# Side-chain chemistry at a nanobody interface with an ArsR-type domain

A surface that mixes exposed hydrocarbon with charged groups sets a binder two tasks: to cover the nonpolar patches, and to leave nearby polar atoms with partners or access to water. The site studied here, on a bacterial HTH arsR-type domain-containing protein, was such a surface. All structures and binding effects described below were predicted by computation, not measured.

Target sequence: MNENQIETALIKLFGSTSRARILLFLFQNPQQSYYQREIMFEAGLSLQAAQRELKNLCVLGIIQKQETKSRVYYHINQTSPYYEPLKQISQVVEMDHDSGK

Starting nanobody (VHH): QVQLQESGGGLVMTGGSLRLSCAVSGRTSSLKAVAWFRQAPGKEREFVSGMGLLFGTTYSADSVKDRFTISRDKTKNTVYLQMNSLKPEDTAVYYCAAAVKAGLVLEGRASDFDYWGQGTQVTVSS

Here is the predicted structure of the unmutated complex.
């Protein structure tokens, strides 16, 4: 399953484009922190959609917010009980990618 | 490890169009972003247009955003820059660049990109 097919499946599974895209993006580099605007750009989200979903993911303990005086960062909480299941879900890819289309 | 090869440059009249290609080869699975930069004689390299590779989200410099479009063909590992309504000030060497870290396209800094092609000349004549 290529990345577009995985994205579509996760959107249907979660019922949220915002949630699926944020999770797929963050699990590319699980140890990396990102500014909100980087997440918004990569996931193609409005400010309101990004803020709502990032808040929800923080409440669930799936991601953590880190604040400095001038900056707000987000990263995956690797101690979450959801970390390994979500990592596996985001990595559902067919091993034998013939010509992808 | 990653190689970028530009093609499609040349001489074109003002108002004309060109499509640049960037063939990407090697260990491409690590790449998170690709961008086009350009450098006119005596000037610093400047950002033109870029794409985040996960979802294909694009960002272009204000000076070109209504005229240039970045796109890709995943099956050919090729990135394109469609340049329309070309002006003499678009004359430059155009470079394809790629990065292993996501989120860098909005910053538009050449120093954030890890791999570079050799460049292709675009000349727009009046």
């Amino acid at each position: 399953m290529n990345e577009n097919q995985i994205e579509t499946a996760l959107i249907k599974l979660f019922g949220s484009t915002s949630r699926a895209r944020i999770l797929l993006f963050l699990f590319q580099n699980p140890q990396q922190s990102y500014y909100q605007r980087e997440i918004m750009f990569e996931a193609g989200l409005s400010l309101q959609a990004a803020q709502r979903e990032l808040k929800n993911l923080c409440v669930l303990g799936i991601i953590q917010k880190q604040e400095t005086k001038s900056r707000v960062y987000y990263h995956i909480n690797q101690t979450s009980p959801y970390y390994e299941p979500l990592k596996q879900i985001s990595q559902v890819v067919e091993m034998d990618h013939d010509s992808g289309k | 490890q990653v190689q970028l090869q530009e093609s499609g440059g040349g001489l074109v009249m003002t108002g004309g169009s060109l499509r640049l290609s960037c063939a990407v080869s090697g260990r491409t699975s690590s790449l998170k972003a690709v961008a086009w930069f350009r450098q006119a004689p005596g000037k610093e390299r400047e950002f033109v247009s870029g794409m985040g590779l996960l979802f294909g989200t694009t960002y272009s410099a204000d000076s070109v955003k209504d005229r240039f479009t970045i796109s890709r063909d995943k099956t050919k590992n090729t990135v394109y820059l469609q340049m329309n309504s070309l002006k003499p000030e678009d004359t430059a060497v155009y470079y394809c660049a790629a990065a292993v870290k996501a989120g860098l396209v909005l910053e538009g800094r050449a120093s954030d990109f890890d791999y570079w092609g050799q460049g292709t000349q675009v000349t727009v004549s009046s």

Residues are numbered sequentially along each chain, not by an antibody scheme. In the starting model, the binder's CDR2 lay against a largely nonpolar patch that included the target's Leu24, Phe25 and Ala43, while CDR2 and CDR3 both met the target's Phe41 and Glu42. Every change was made in the binder, and each variant was built from and compared with the running best.

## The loops around the target's Phe41 and Glu42

The first variant changed Thr57 to Ser in CDR2. The threonine had rested on the target's Phe41 and hydrogen-bonded to the backbone of Glu42. Predicted binding was improved, and the variant became the running best. Serine lay against both target residues and bonded to the backbone of each, while the binder's Ala102 gained a backbone hydrogen bond to the target's Gln32. Losing the methyl group probably let the hydroxyl settle closer to the main chain.

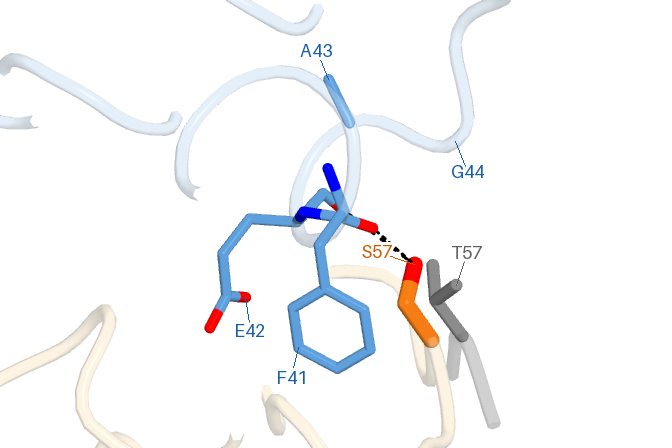
Thr57 to Ser beside the target's Phe41, Glu42, Ala43 and Gly44, with the old side chain gray, the new one orange and target residues blue. Each close-up shows one of several predicted models, with close polar atoms joined by dashes; the text counts only contacts that most of the models share.

In CDR3, Gly103, whose backbone hydrogen-bonded to the target's Glu42, was changed to Val. This was predicted to be severely damaging and was discarded. No reliable binding arrangement emerged, suggesting that a branched side chain either lacked room or disfavored the backbone shape that glycine allowed.

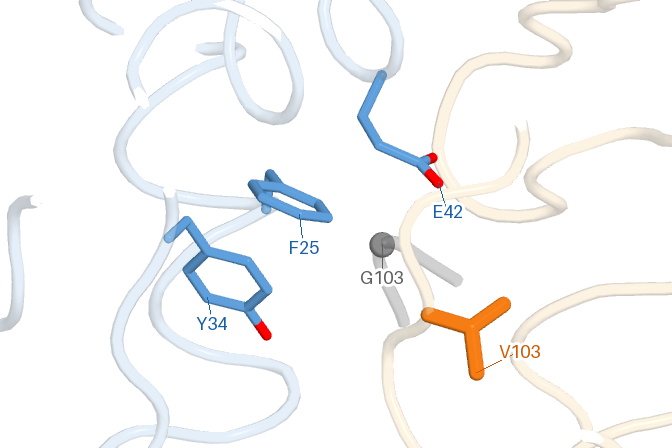
Gly103 to Val, overlaid on the earlier design's pose, with the target's Phe25, Tyr34 and Glu42.

The next variant combined Leu54 to Val, Gly103 to Thr and Leu106 to Arg. On the target, Leu54 had covered Leu24, Phe25 and Gln28, Gly103 had bonded to Glu42, and Leu106 had touched Arg37, Glu38 and Phe41. The combination was expected to reduce affinity sharply and was dropped. The complex could not be modelled with confidence. Branching at 103 was again a plausible cause, although the changes could not be separated.

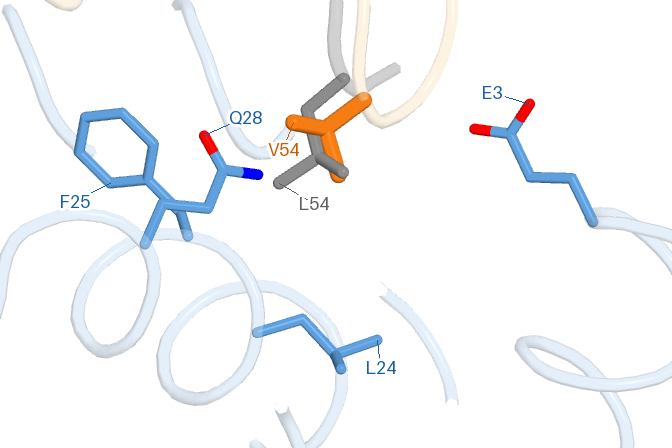
Leu54 to Val among the target's Glu3, Leu24, Phe25 and Gln28.

## CDR3 and the flanking contacts

Ala102, which touched the target's Phe25 and bonded through its backbone to Gln32, was changed to Gly. Predicted binding was essentially unchanged, so the running best stood. Glycine only grazed the target's Phe25, Asn29, Tyr34 and Glu42, implying that alanine's contacts contributed little.

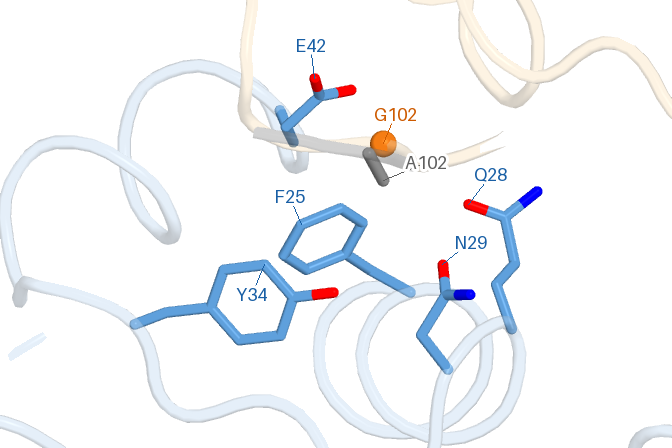
Ala102 to Gly near the target's Phe25, Gln28, Asn29, Tyr34 and Glu42.

Leu106 to Arg was then examined alone, replacing the leucine that lay across the target's Arg37, Glu38 and Phe41. The change was computed to be unfavorable and was not kept. Arginine still touched Phe41 but brought its positive charge close to Arg37. Repulsion probably outweighed a new backbone hydrogen bond from the binder's Ala102 to the target's Asn29.

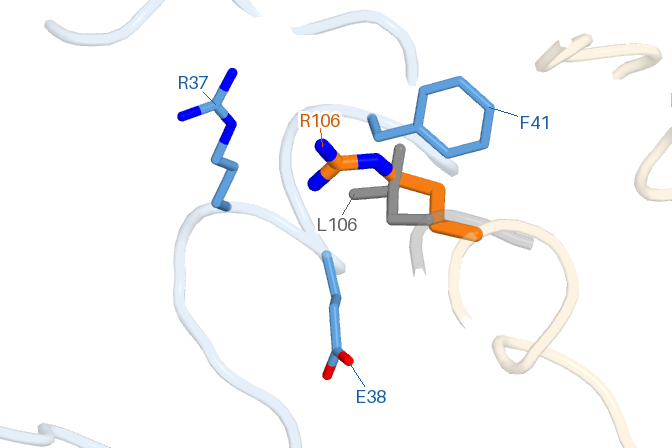
Leu106 to Arg beside the target's Arg37, Glu38 and Phe41.

Back in CDR2, Gly52 made only glancing contact with the target's Phe41 and Glu42. Changing it to Leu was expected to reduce affinity greatly, and the variant was set aside. It had no dependable pose, probably because leucine was too large for the space between the loop and the target.

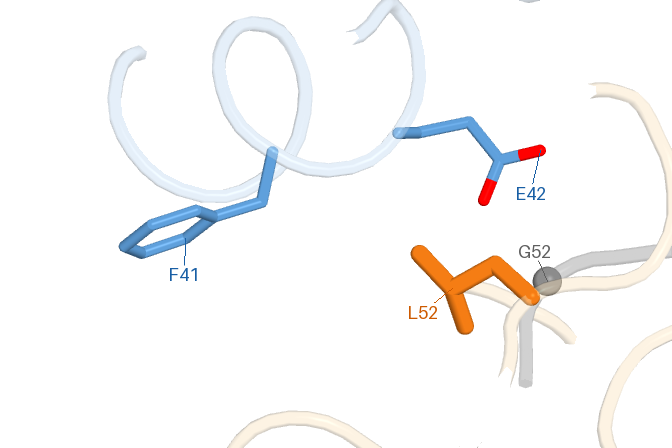
Gly52 to Leu facing the target's Phe41 and Glu42.

Another variant joined Ser29 to Leu, Ala102 to Ser and Glu107 to Arg. Ser29, in CDR1, had brushed the target's His97 and Asp98; Ala102 had met Phe25 and Gln32; and Glu107 had sat near the like-charged Glu38. The set was predicted to be tolerated, without benefit, and was not adopted. Leu29 found no lasting contact. Ser102 kept the Phe25 contact and hydrogen-bonded to the target's Gln28, Asn29 and Tyr34, while Arg107 formed a salt bridge with Glu38. A salt bridge between the binder's Lys74 and the target's Glu3 disappeared. That loss, or the cost of stripping water from polar groups, may have offset the new bonds.

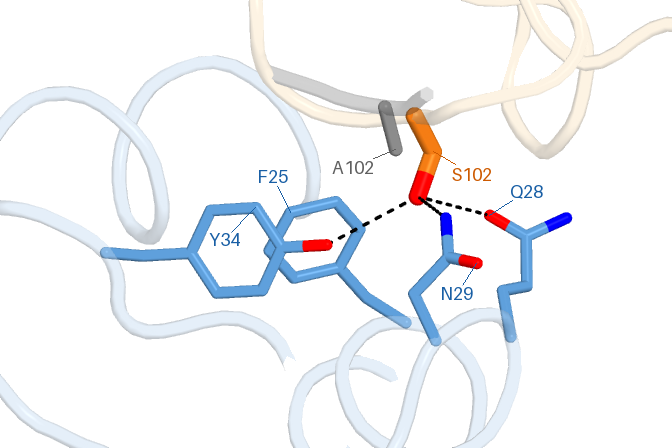
Ala102 to Ser among the target's Phe25, Gln28, Asn29 and Tyr34.

## The Phe41 surface and its periphery

Gly52, still only skimming the target's Phe41 and Glu42, was next changed to Ala. Predicted binding was greatly improved, and this variant became the running best. The added methyl group sat against Phe41, although the binder's Ser57 lost its contacts with Glu42. Taken with the leucine result, this suggested a small cavity that a methyl group filled and a larger group overfilled.

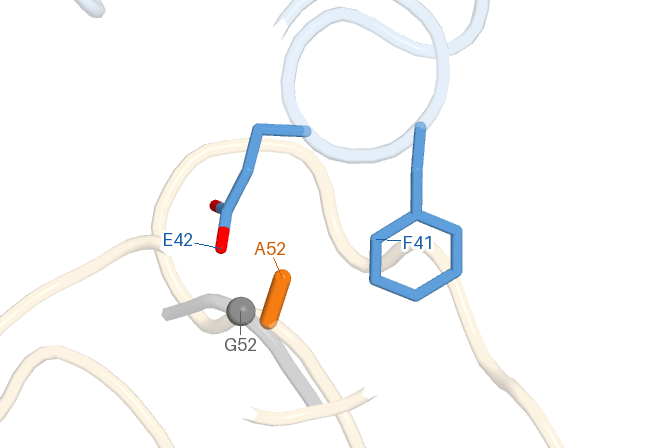
Gly52 to Ala facing the target's Phe41 and Glu42.

Val105, which also leaned on the target's Phe41, was changed to Ile. The computed effect was negligible, and valine stayed. Isoleucine made the same contact, so its extra carbon apparently added little.

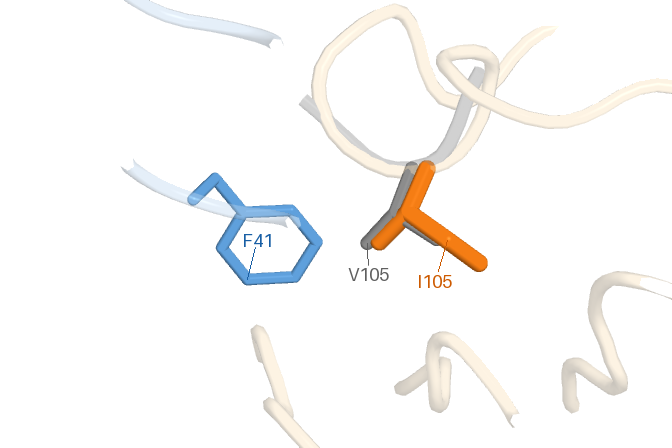
Val105 to Ile against the target's Phe41.

Asp112 in CDR3 had no persistent contact with the target and was changed to Gly. This was predicted to be tolerated but was not carried forward. Glycine likewise stayed clear of the target. The salt bridges from the binder's Lys74 and Glu107 to the target's Glu3 and Arg37, respectively, were lost, which suggested that they mattered little.

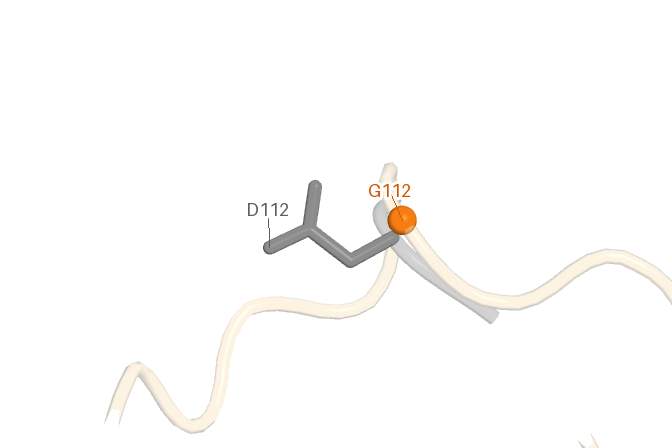
Asp112 to Gly, with no target residue near enough to be drawn.

## The region of the target's Phe25 and Gln28, and the CDR1 edge

Leu54, spanning the target's Leu24, Phe25 and Gln28, was changed to Gln. Predicted binding remained about the same, and leucine was retained. Glutamine lay against Gln28 and hydrogen-bonded to it and to the backbone of Leu24, apparently compensating for the lost nonpolar contact.

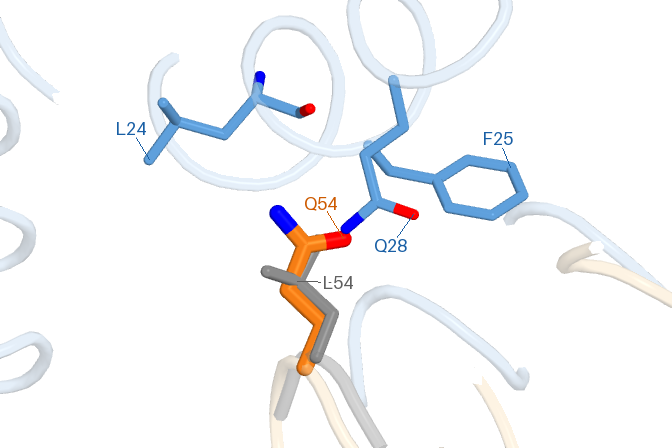
Leu54 to Gln beside the target's Leu24, Phe25 and Gln28.

Ser29 to Phe put an aromatic ring where serine had just reached the target's His97 and Asp98. No appreciable effect on affinity was expected, and the running best remained. The ring made equally faint contact, seemingly finding nothing to bury itself against, and the bridge from the binder's Glu107 to the target's Arg37 was absent.

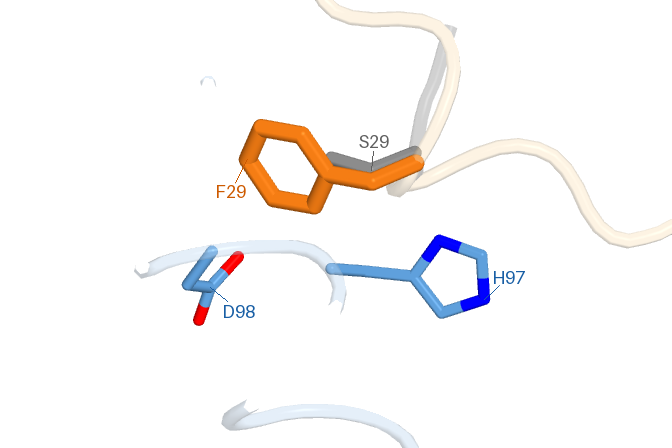
Ser29 to Phe near the target's His97 and Asp98.

A CDR3 variant combined Ala102 to Gly, Gly103 to Val and Val105 to Ile, at positions that had contacted the target's Phe25 and Gln32, Glu42, and Phe41, respectively. It was computed to be strongly unfavorable and was rejected. Gly102 lost regular contact, and Val103 merely brushed Glu42 without the backbone bond. Ile105 stayed on Phe41, and the binder's Leu104 met the target's Glu38. Since only Val103 had been predicted to be damaging alone, it was the likeliest cause.

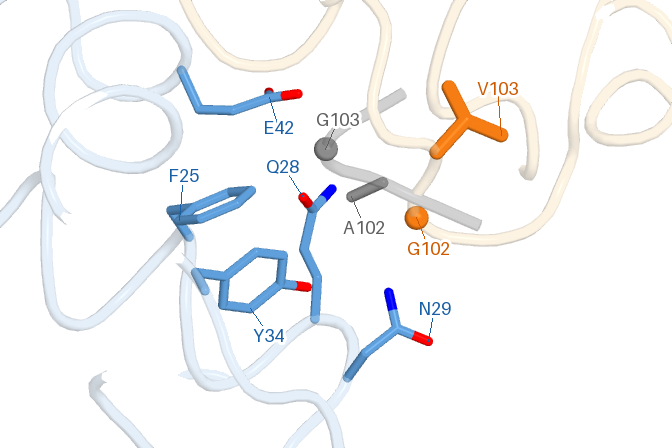
Ala102 to Gly and Gly103 to Val near the target's Phe25, Gln28, Asn29, Tyr34 and Glu42.

Leu54 to Asn again replaced the side chain covering the target's Leu24, Phe25 and Gln28. Predicted binding was reduced, so leucine remained. Asparagine offered only a hydrogen bond to Gln28. Elsewhere, the binder's Leu106 gained contact with the target's Glu38, and Glu107 lost its bridge to Arg37. Being shorter than glutamine, asparagine probably could not reach far enough to replace what leucine had provided.

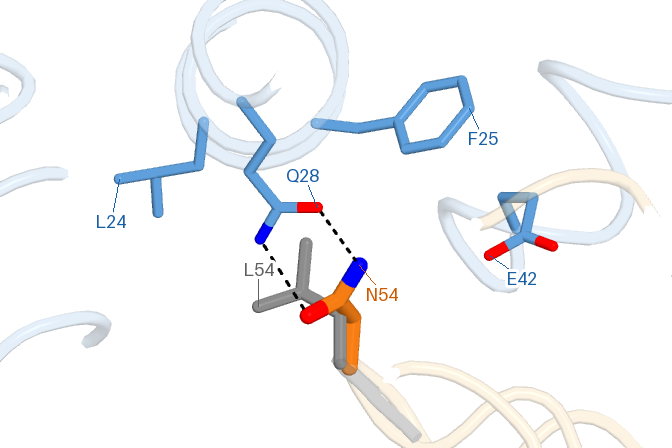
Leu54 to Asn with the target's Leu24, Phe25, Gln28 and Glu42.

## Contacts across the three CDRs

Lys101 to Arg was combined with Ala102 to Gly and Val105 to Ile. In the running best, Lys101 had no stable contact, Ala102 met the target's Phe25 and Gln32, and Val105 met Phe41. The set was predicted to be advantageous, and all three changes passed into the new running best. Arg101 lightly touched the target's Asn29 and Gln32, Gly102 grazed Phe25, Asn29, Tyr34 and Glu42, and Ile105 rested on Phe41. The binder's Glu107 lost its bridge to Arg37. These contacts did not explain the gain, and because Arg101 was never tested alone, no single change could be credited.

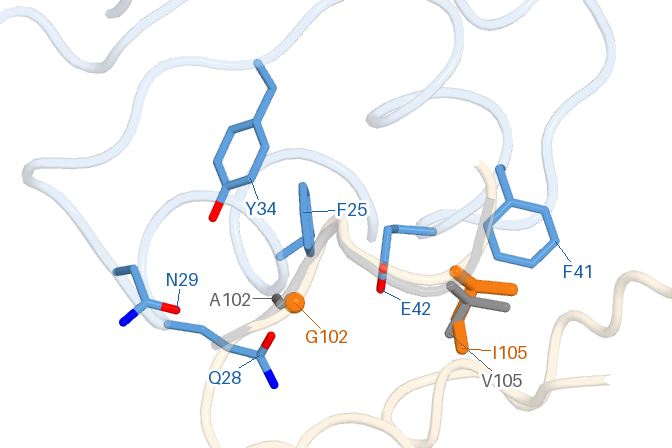
Ala102 to Gly and Val105 to Ile with the target's Phe25, Gln28, Asn29, Tyr34, Phe41 and Glu42.

Ser29, at the fringe of the target's His97 and Asp98, was changed to His. The change was computed to be neutral and was not retained. Histidine did settle against His97, but this peripheral contact evidently counted for little.

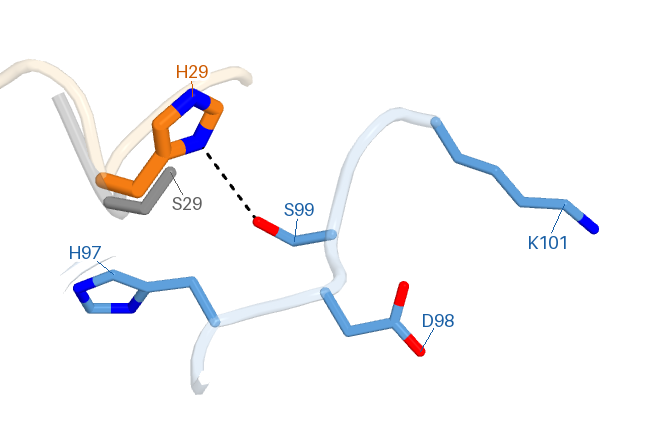
Ser29 to His near the target's His97, Asp98, Ser99 and Lys101.

Phe55 in CDR2, nestled among the target's Glu7, Arg21, Leu24 and Ala43, was changed to Tyr. This was predicted to be highly damaging, and phenylalanine was kept. Tyrosine held the other contacts but lost Leu24, and the binder's Leu54 lost contact with the target's Gln28. The hydroxyl, which gained no hydrogen bond, probably displaced the ring and its neighbor.

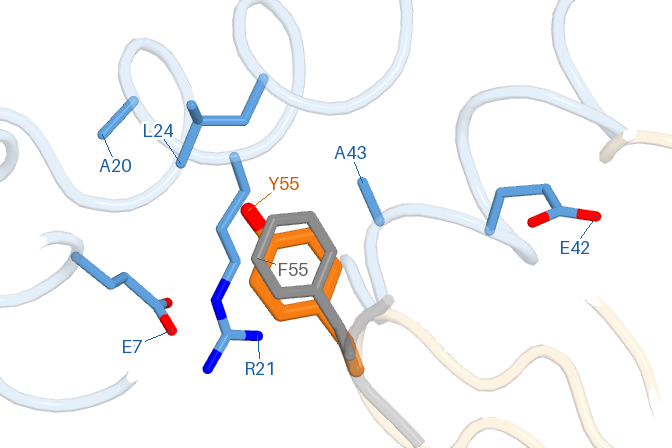
Phe55 to Tyr among the target's Glu7, Ala20, Arg21, Leu24, Glu42 and Ala43.

## What the target asked of a binder

The best design overall carried Gly52 to Ala, Thr57 to Ser, Lys101 to Arg, Ala102 to Gly and Val105 to Ile. Its interface was modelled with confidence, and its predicted binding was greatly improved over the start.

Final sequence: QVQLQESGGGLVMTGGSLRLSCAVSGRTSSLKAVAWFRQAPGKEREFVSGMALLFGSTYSADSVKDRFTISRDKTKNTVYLQMNSLKPEDTAVYYCAAAVRGGLILEGRASDFDYWGQGTQVTVSS

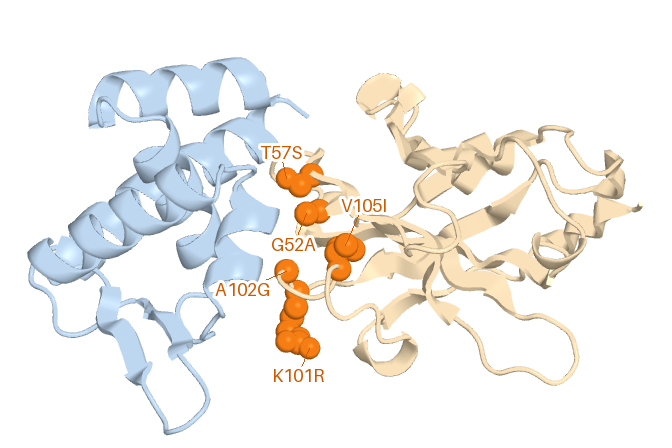
The final complex, with the target pale blue, the binder pale orange and side chains differing from the start shown as orange spheres.

The predictions favored a close enclosure of the target's Phe41 by the binder's Ala52, Ser57, Tyr59, Val105 or Ile105, and Leu106. Position 52 did best with a methyl group, position 57 with a small side chain able to bond to the target's backbone, and position 103 with glycine, whose backbone bonded to Glu42. On the patch around the target's Leu24, they favored phenylalanine at 55 and either leucine or glutamine at 54. The binder's Arg101 and Gly102 were favored only together with Ile105, while positions 29 and 112 and the peripheral salt bridges appeared to matter little.

The predictions argued against bulk at 52, branching at 103, a ring hydroxyl at 55, a short polar side chain at 54, and a positive charge at 106 beside the target's Arg37.